The target is a DUF1330 domain-containing protein from Pseudomonadota: MSAYVIMFRDSTHDPEGLKTYAELALRAPSAKIELVASSKLGRHRVLEGDTIEAAVILRFPEWEDALEWYESPEYQAARKHRLASGTFRAVLIEGMPAGAGE

The starting antibody Fv, numbered sequentially along its heavy chain (HC) and light chain (LC), is: VH: EVQLQQSGPELVKPGASVKMSCKASGYTFTDYLMHWNKQSHGKSLEWIGYIDPDDGYTGYNHKFKGKATLTVDKSSSTAYMDVRTLTSEDSAVYYCGRSKYLILDYWGQGTTLTVSS VL: DVLMTQTPLSLPVSLGDQASISCRSSQTVLSPFSDYLLEWYLQKPGQSPKLLIYKVSNRASGVPDRFSGSGSGTDFTLKISRVEAEDLGVYYCFQSVKLPFTFGGGTKLEIK

Predicted complex (target, then binder):
């Protein structure tokens, strides 16, 4: 079953650090990542709760693929820069079986 | 003031190896990634890979993995590319280029490699 | 691999014309946590490539304002409002979002 990482960027205090994060994150195994939604590609609107700066939804073929990426030494090294540069929330959610809810 | 000075043209036989260089000046060598690109005569550009001079990390195009090897010498601010098991298909102009945040803003003048029997 | 398709392959113009070059990617060149990483390079005859436009629409230092870039998602355009002789050469688009990084096939801007 597919899996999804939903990530919010709530605030940024070091924009340069986020550029470093993005450059280093490329070292992590990313071949299985599909960008499903991005607030930079389209619109976003906060329906409830506090303001966010950005959000993304990443799809993976399987739950284990998302963990392999997130827990990789390369991504974890990049992640330190991300967490030092702003406030984020991230969740991994298992997807529904194909055709469910269609 | 930024300069990337590449080594001179190479004429080599099939099966040999060649090591070409890219000497950087006018900036802090370890602050930028160094990329290598191939351009066969009359063709588009093809990205080979990059090296981070700060820690030696390399990212390769899968088409060149095992074919090209990227290294640096921090003390001389010089990047190297070794191309092995040469064939006529390796005849090309090879460019180095630096990047920060993955944007290549300066390119070397190119090294012409001719592989001929 | 992200395929970058440029059209046209050859663009004959008269000096002073507007020119428009298309680059289409087989998948988005938006980084999940950064920005679009879509660049344009000009390679003049006998020279190495030089950066014209970075991140879709930003002109590199020293690039005249007759050059403009636009686009989003998978469709990108470089425009030259009034072609000058120094603009002749081959234009390449480039993505640095997903390994391997890839160039378009090039568009040769030449005089009729």
């Amino acid at each position: 079953m597919s899996a999804y990482v939903i990530m919010f960027r709530d605030s940024t205090h070091d924009p340069e650090g986020l550029k470093t994060y993005a450059e280093l994150a490329l070292r992590a195994p990313s071949a299985k990542i599909e960008l499903v939604a991005s607030s930079k590609l389209g619109r976003h609107r906060v329906l409830e709760g506090d303001t966010i700066e950005a959000a993304v939804i990443l799809r993976f073929p399987e739950w284990e693929d998302a963990l392999e990426w997130y827990e990789s030494p390369e991504y974890q090294a990049a992640r330190k820069h991300r967490l030092a540069s702003g406030t984020f929330r991230a969740v991994l959610i298992e997807g529904m079986p194909a055709g469910a809810g269609e | 003031e930024v300069q990337l000075q590449q080594s001179g043209p190479e004429l080599v036989k099939p099966g040999a190896s060649v090591k070409m260089s890219c000497k950087a000046s006018g900036y802090t060598f370890t602050d930028y990634l160094m990329h290598w690109n191939k351009q066969s005569h009359g063709k588009s550009l093809e990205w080979i890979g990059y090296i981070d001079p700060d820690d030696g990390y390399t990212g390769y195009n899968h088409k060149f993995k095992g074919k090209a090897t990227l290294t640096v010498d921090k003390s001389s601010s010089t990047a190297y590319m070794d191309v092995r098991t040469l064939t006529s298909e390796d005849s090309a102009v090879y460019y180095c280029g630096r990047s920060k945040y993955l944007i290549l803003d300066y390119w070397g003048q190119g090294t012409t490699l001719t592989v001929s029997s | 691999d992200v395929l970058m398709t440029q059209t046209p392959l050859s663009l004959p113009v008269s000096l002073g014309d507007q020119a428009s070059i298309s680059c289409r990617s087989s998948q988005t060149v938006l980084s999940p946590f950064s920005d679009y990483l879509l660049e344009w390079y000009l390679q003049k005859p006998g020279q190495s490539p030089k950066l014209l436009i970075y991140k879709v629409s930003n002109r590199a230092s020293g690039v005249p304002d007759r050059f403009s870039g636009s686009g989003s998602g998978t469709d990108f355009t470089l425009k030259i409002s009034r072609v000058e002789a120094e603009d002749l050469g081959v234009y390449y688009c480039f993505q640095s979002v997903k390994l391997p990084f890839t160039f378009g096939g090039g568009t040769k801007l030449e005089i009729k």

All structures and effects on binding described here come from computational prediction, not from laboratory measurement.

The first mutant changes HC Leu102 to His. In the starting design, which is the initial reference, this CDR-H3 leucine packs against target Glu23 and Leu26 and forms a backbone hydrogen bond to Glu23. The mutation is predicted to impair binding. Histidine keeps the packing but loses the hydrogen bond, and its polar ring is probably a poorer partner for target Leu26.

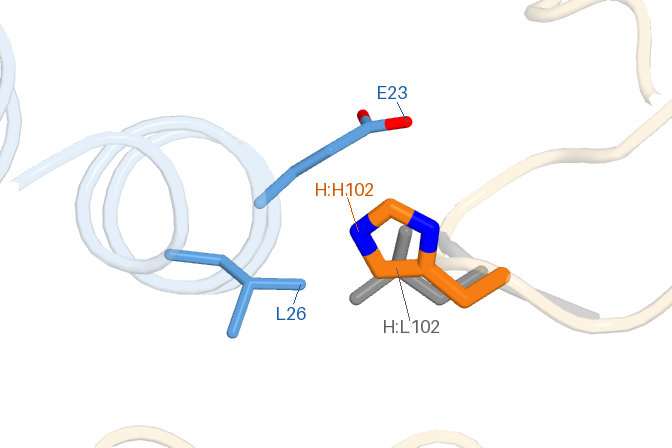
HC Leu102 to His beside target Glu23 and Leu26, with the old side chain in gray, the new one in orange and target residues in blue. These views use one predicted model apiece and draw its polar contacts as dashes; some don't hold up in repeat predictions, and the text doesn't count them.

Mutating HC Leu33 to Phe alters a CDR-H1 residue that rests against target Glu23. Binding is predicted to diminish sharply, and no reliable complex emerges. The ring may be too bulky for the space that leucine fills.

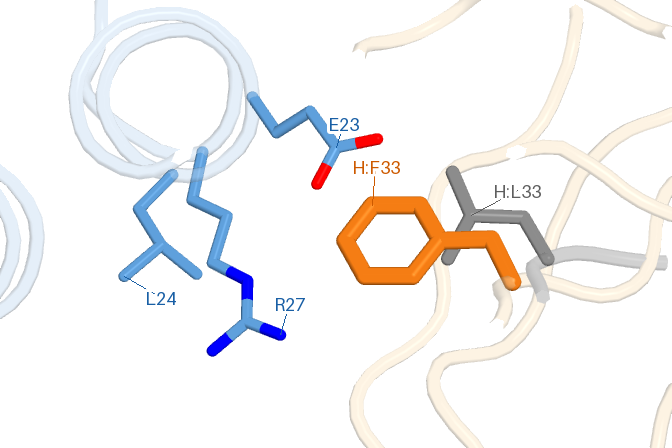
HC Leu33 to Phe, with target Glu23, Leu24 and Arg27.

The next mutant combines HC Asp55 to Asn with LC Val97 to Thr. The aspartate forms a salt bridge with target Arg27, while the valine only grazes target Leu26. Together the mutations are predicted to impair binding severely, leaving the binding mode uncertain. Loss of the charge facing Arg27 is a plausible cause, although neither change is tested alone.

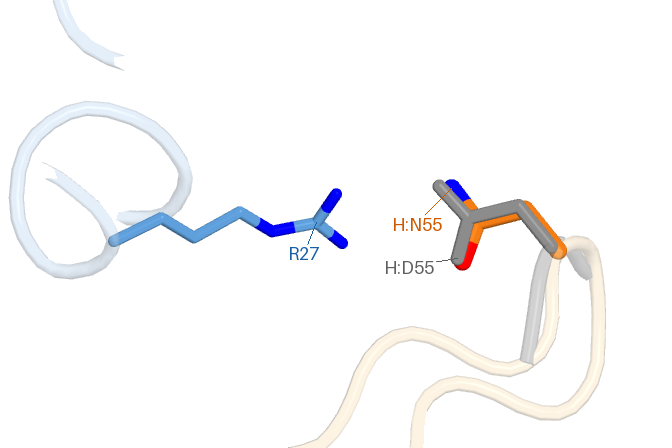
HC Asp55 to Asn near target Arg27, with the mutant overlaid on the earlier design's pose.

HC Tyr57 to Trp is paired with LC Leu99 to Tyr, at positions that pack against target Arg27 and Leu26, respectively. This combination is predicted to improve binding and becomes the reference. Both new rings keep their predecessors' partners, while HC Tyr101 gains contact with target Thr20 and HC Leu102 loses contact with target Leu26. Larger side chains may cover more surface, but the gain cannot be assigned to either one.

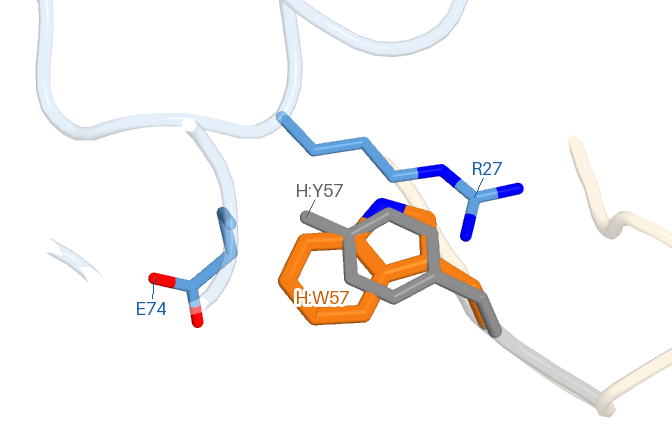
HC Tyr57 to Trp, with target Arg27 and Glu74.

HC Tyr101 to Gly removes a CDR-H3 side chain that hydrogen-bonds to target Glu16 and lies against Glu16, Lys19 and Thr20; the residue's backbone also bonds to target Glu23. The mutation is predicted to boost binding and is carried into the reference. Glycine retains the backbone bond, and neighboring HC Lys100 now forms a salt bridge with target Glu16 and packs against Lys19. A like-charge approach between LC Lys55 and target Lys19 disappears, as do the HC Leu102 backbone bond to target Glu23 and a contact between LC Phe33 and target Ala22. Removing the ring probably lets the loop settle with better-matched charges.

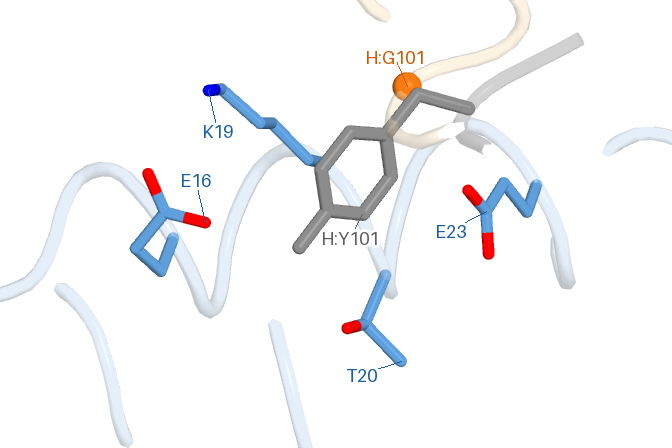
HC Tyr101 to Gly, with target Glu16, Lys19, Thr20 and Glu23.

Reverting HC Trp57 to Tyr changes the ring that lies against target Arg27. Binding is predicted to stay about the same, so the reference keeps tryptophan. Tyrosine makes the same contact, suggesting that either ring serves. The earlier paired gain may therefore owe more to LC Tyr99, although the background has since changed.

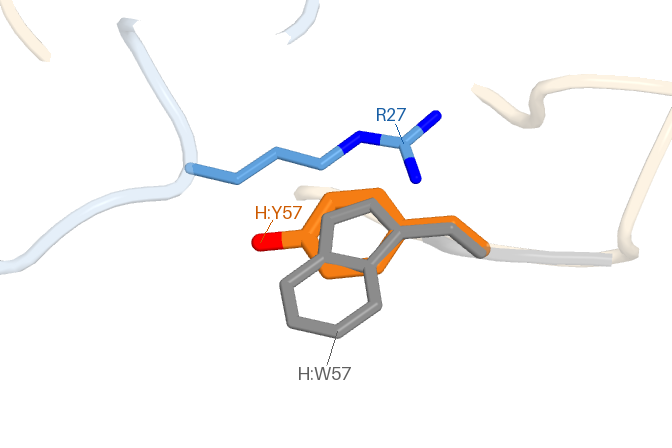
HC Trp57 to Tyr, with target Arg27.

HC Leu102 to Asp replaces a side chain that, in the current reference, touches both target Glu23 and Leu26. The change is predicted to diminish binding greatly, and the antibody cannot be placed with confidence. A carboxylate would likely repel Glu23 while offering little nonpolar surface to Leu26.

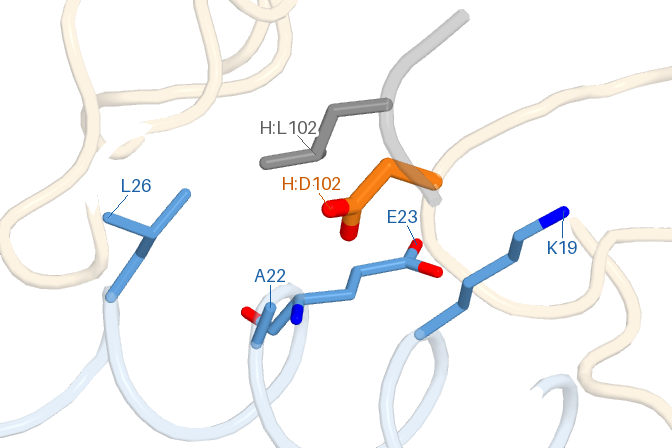
HC Leu102 to Asp, with target Lys19, Ala22, Glu23 and Leu26.

Another mutant takes HC Leu33 to Arg, at the position packed against target Glu23. It is predicted to impair binding heavily and yields no dependable structure of the complex. Although a positive charge might seem suited to a nearby glutamate, arginine may, like phenylalanine, be too large here.

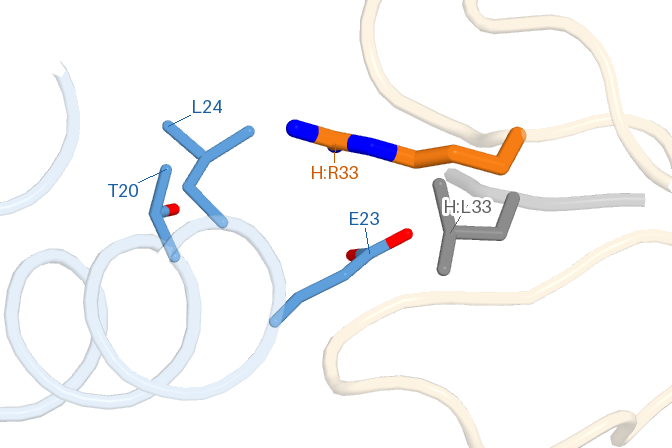
HC Leu33 to Arg, with target Thr20, Glu23 and Leu24.

HC Gly101 to Met is introduced alongside LC Tyr36 to Ile. The glycine's backbone bonds to target Glu23, and the CDR-L1 tyrosine packs against target Leu41. The pair is predicted to diminish binding substantially, with no well-defined pose. Methionine may crowd CDR-H3 again, or isoleucine may fall short of Leu41; the two effects cannot be separated.

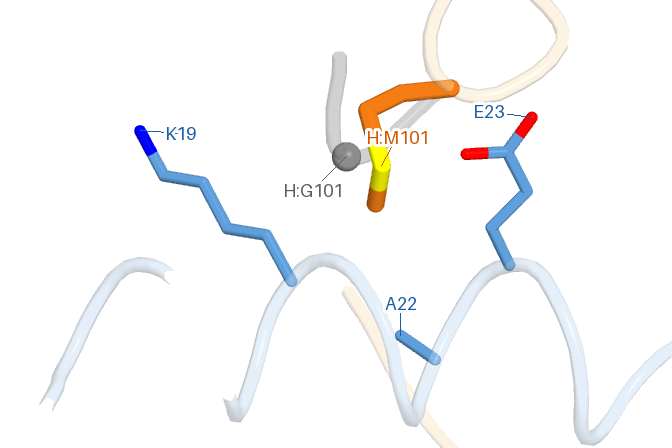
HC Gly101 to Met, with target Lys19, Ala22 and Glu23.

Changing HC Leu102 to Val shortens the side chain that meets target Glu23 and Leu26. Even this conservative mutation is predicted to impair binding severely, and the placement of the antibody becomes unreliable. Valine is shorter and branches next to the backbone, so the site appears to need leucine's reach and shape as well as its nonpolar character.

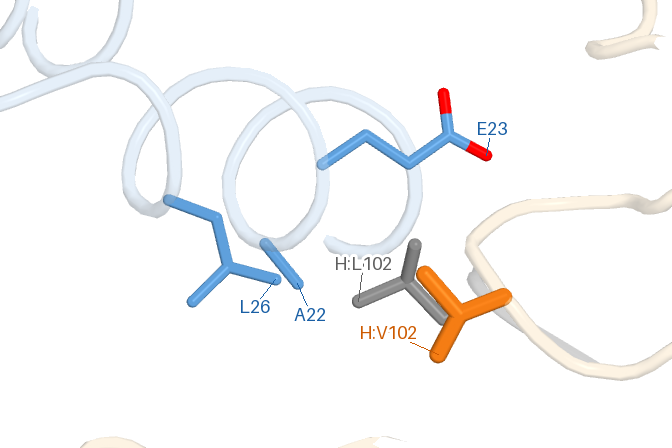
HC Leu102 to Val near target Ala22, Glu23 and Leu26, with the mutant overlaid on the earlier design's pose.

In CDR-L3, LC Tyr99 to Ile replaces the ring that packs against target Leu26. The mutant is predicted to improve binding and takes over as the reference. Isoleucine has the same partner, so the contacts alone do not explain the gain. Its branched aliphatic side chain may simply fit Leu26 more closely.

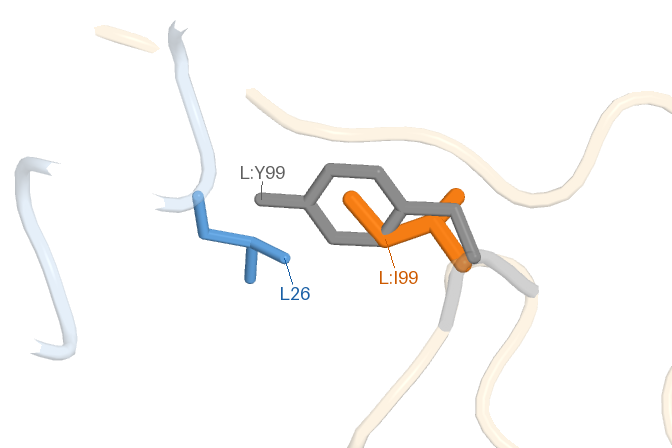
LC Tyr99 to Ile, with target Leu26.

HC Gly101 to Phe puts a ring at a position that contacts target Glu23 only through its backbone. This is predicted to diminish binding markedly. Phenylalanine keeps the backbone bond and packs against target Lys19, and HC Leu102 regains its bond to Glu23. However, HC Lys100 loses contact with Lys19, LC Asp35 no longer packs against target Lys40, and LC Lys55 again approaches Lys19. As with tyrosine, the ring seems to impose a less favorable arrangement on its neighbors.

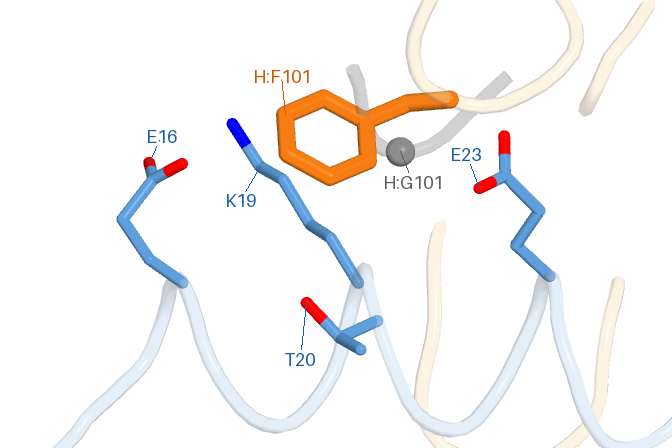
HC Gly101 to Phe, with target Glu16, Lys19, Thr20 and Glu23.

HC Asp52 to Leu replaces a CDR-H2 residue that forms a salt bridge with target Arg27. The mutation is predicted to impair binding strongly, and no trustworthy pose results. Leucine is similar in size but cannot pair with arginine, which points to the importance of the negative charge.

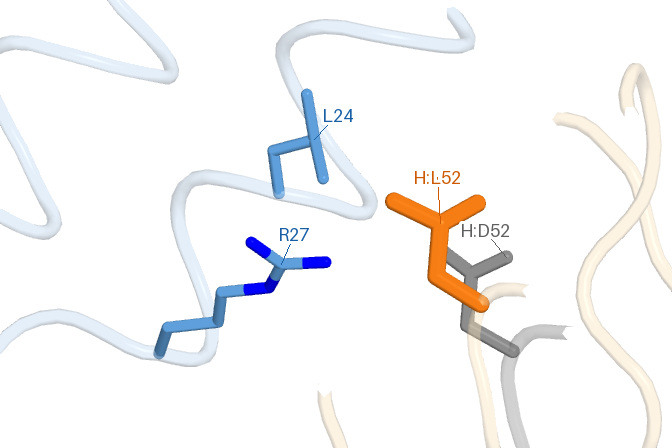
HC Asp52 to Leu, with target Leu24 and Arg27.

A further mutant joins HC Asp52 to Tyr with LC Leu30 to Trp. The aspartate pairs with target Arg27, and the CDR-L1 leucine sits against target Leu35, Lys40 and Leu41. Binding is predicted to diminish greatly. The tyrosine packs against target Leu24 in place of the salt bridge, the tryptophan keeps Leu35 and Leu41 but loses Lys40, and LC Phe33 gains contact with target Tyr75. The added packing apparently fails to offset the losses, though either mutation could contribute.

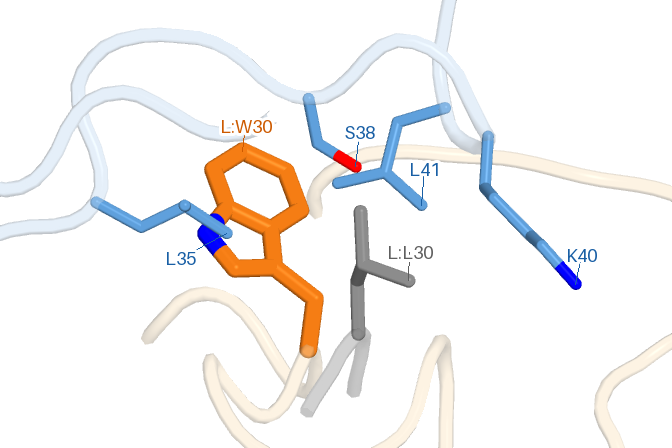
LC Leu30 to Trp, with target Leu35, Ser38, Lys40 and Leu41.

HC Asp52 to Ile and HC Trp57 to Ser together alter the salt bridge and the aromatic packing at target Arg27. They are predicted to impair binding drastically, leaving the complex unresolved. The arginine would lose both a countercharge and a ring to lie against, and the share of each is unknown.

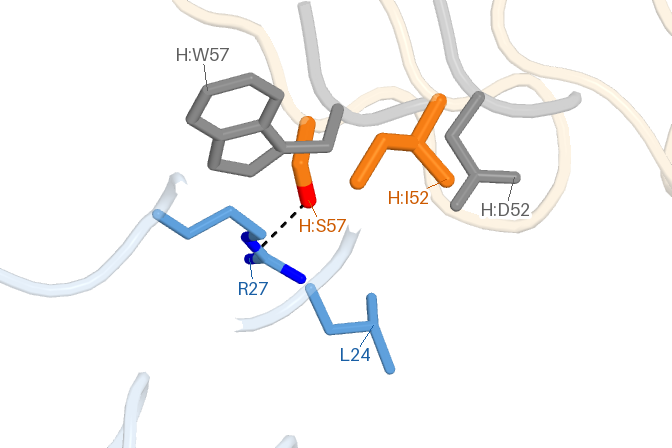
HC Asp52 to Ile and HC Trp57 to Ser, with target Leu24 and Arg27.

HC Leu33 to Lys is combined with LC Asp35 to Tyr. The leucine touches target Glu23, while the aspartate packs against target Lys40 and forms a salt bridge with it. This mutant is predicted to diminish binding steeply and has no convincing pose. Lysine may fit poorly, as the other HC Leu33 replacements seem to, and tyrosine cannot preserve the salt bridge; either could be responsible.

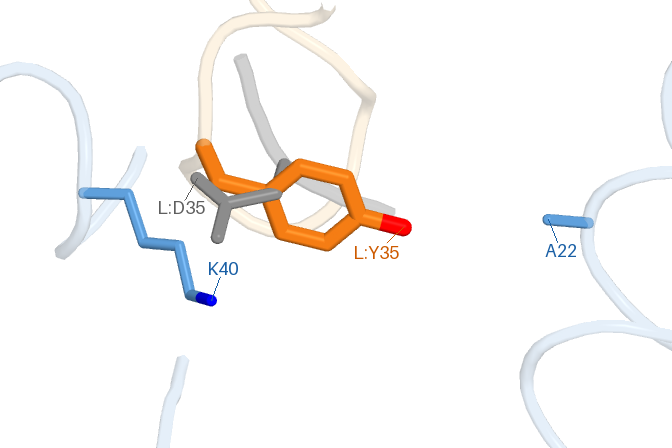
LC Asp35 to Tyr near target Ala22 and Lys40, with the mutant overlaid on the earlier design's pose.

Within CDR-L1, LC Leu30 to Arg accompanies LC Tyr36 to Arg. Both original residues touch target Leu41, and the leucine also reaches target Leu35 and Lys40. The double mutation is predicted to impair binding by a wide margin. Both arginines still touch Leu41, and LC Arg30 keeps Leu35 but loses Lys40. Positive charges probably suit neither the nonpolar leucines nor the neighboring lysine.

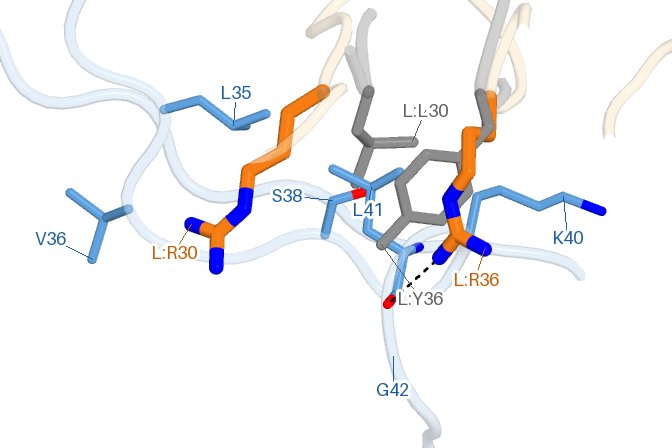
LC Leu30 to Arg and LC Tyr36 to Arg, with target Leu35, Val36, Ser38, Lys40, Leu41 and Gly42.

The best design overall carries HC Tyr57 to Trp, HC Tyr101 to Gly and LC Leu99 to Ile. These mutations together are predicted to boost binding greatly over the starting design, and the interface is modelled with confidence.

Its sequence is: VH: EVQLQQSGPELVKPGASVKMSCKASGYTFTDYLMHWNKQSHGKSLEWIGYIDPDDGWTGYNHKFKGKATLTVDKSSSTAYMDVRTLTSEDSAVYYCGRSKGLILDYWGQGTTLTVSS VL: DVLMTQTPLSLPVSLGDQASISCRSSQTVLSPFSDYLLEWYLQKPGQSPKLLIYKVSNRASGVPDRFSGSGSGTDFTLKISRVEAEDLGVYYCFQSVKIPFTFGGGTKLEIK

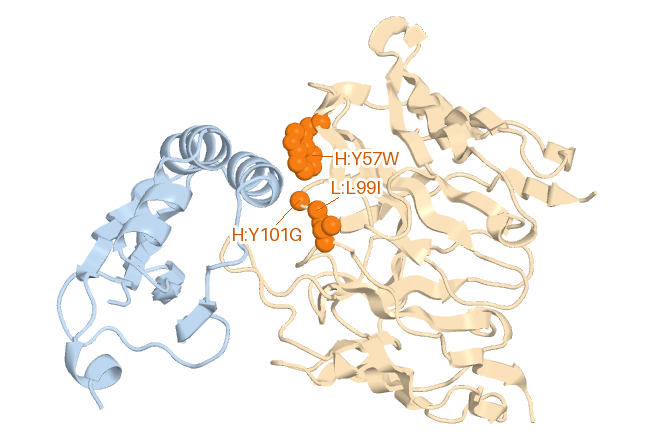
The whole final complex, with the target in pale blue, the antibody in pale orange and side chains that differ from the start as orange spheres.

The predictions favor a binder that follows the target helix bearing Lys19, Glu23, Leu26 and Arg27. At Arg27, they favor the negative charges of HC Asp52 and Asp55, with clearer evidence for Asp52, and either tryptophan or tyrosine at HC position 57. Target Glu23 is best met by HC Leu33, HC Leu102 and the backbone of HC Gly101, whose lack of a side chain appears to let HC Lys100 rest against target Lys19. Target Leu26 takes nonpolar partners: HC Leu102, LC Phe101 and LC Ile99, which is preferred over tyrosine.

Beyond this helix, LC Leu30 and Tyr36 cover the patch formed by target Leu35, Lys40 and Leu41, and LC Asp35 supplies a countercharge for Lys40, although these positions are only mutated alongside others. LC Phe33, never varied, packs against target Tyr21, Ala25 and Trp69. The predictions argue against removing the acidic partners of the target's basic residues, placing a ring at HC position 101, bringing positive charge to the Leu41 patch, or replacing HC Leu33 or Leu102, even where the new side chain looks complementary or conservative.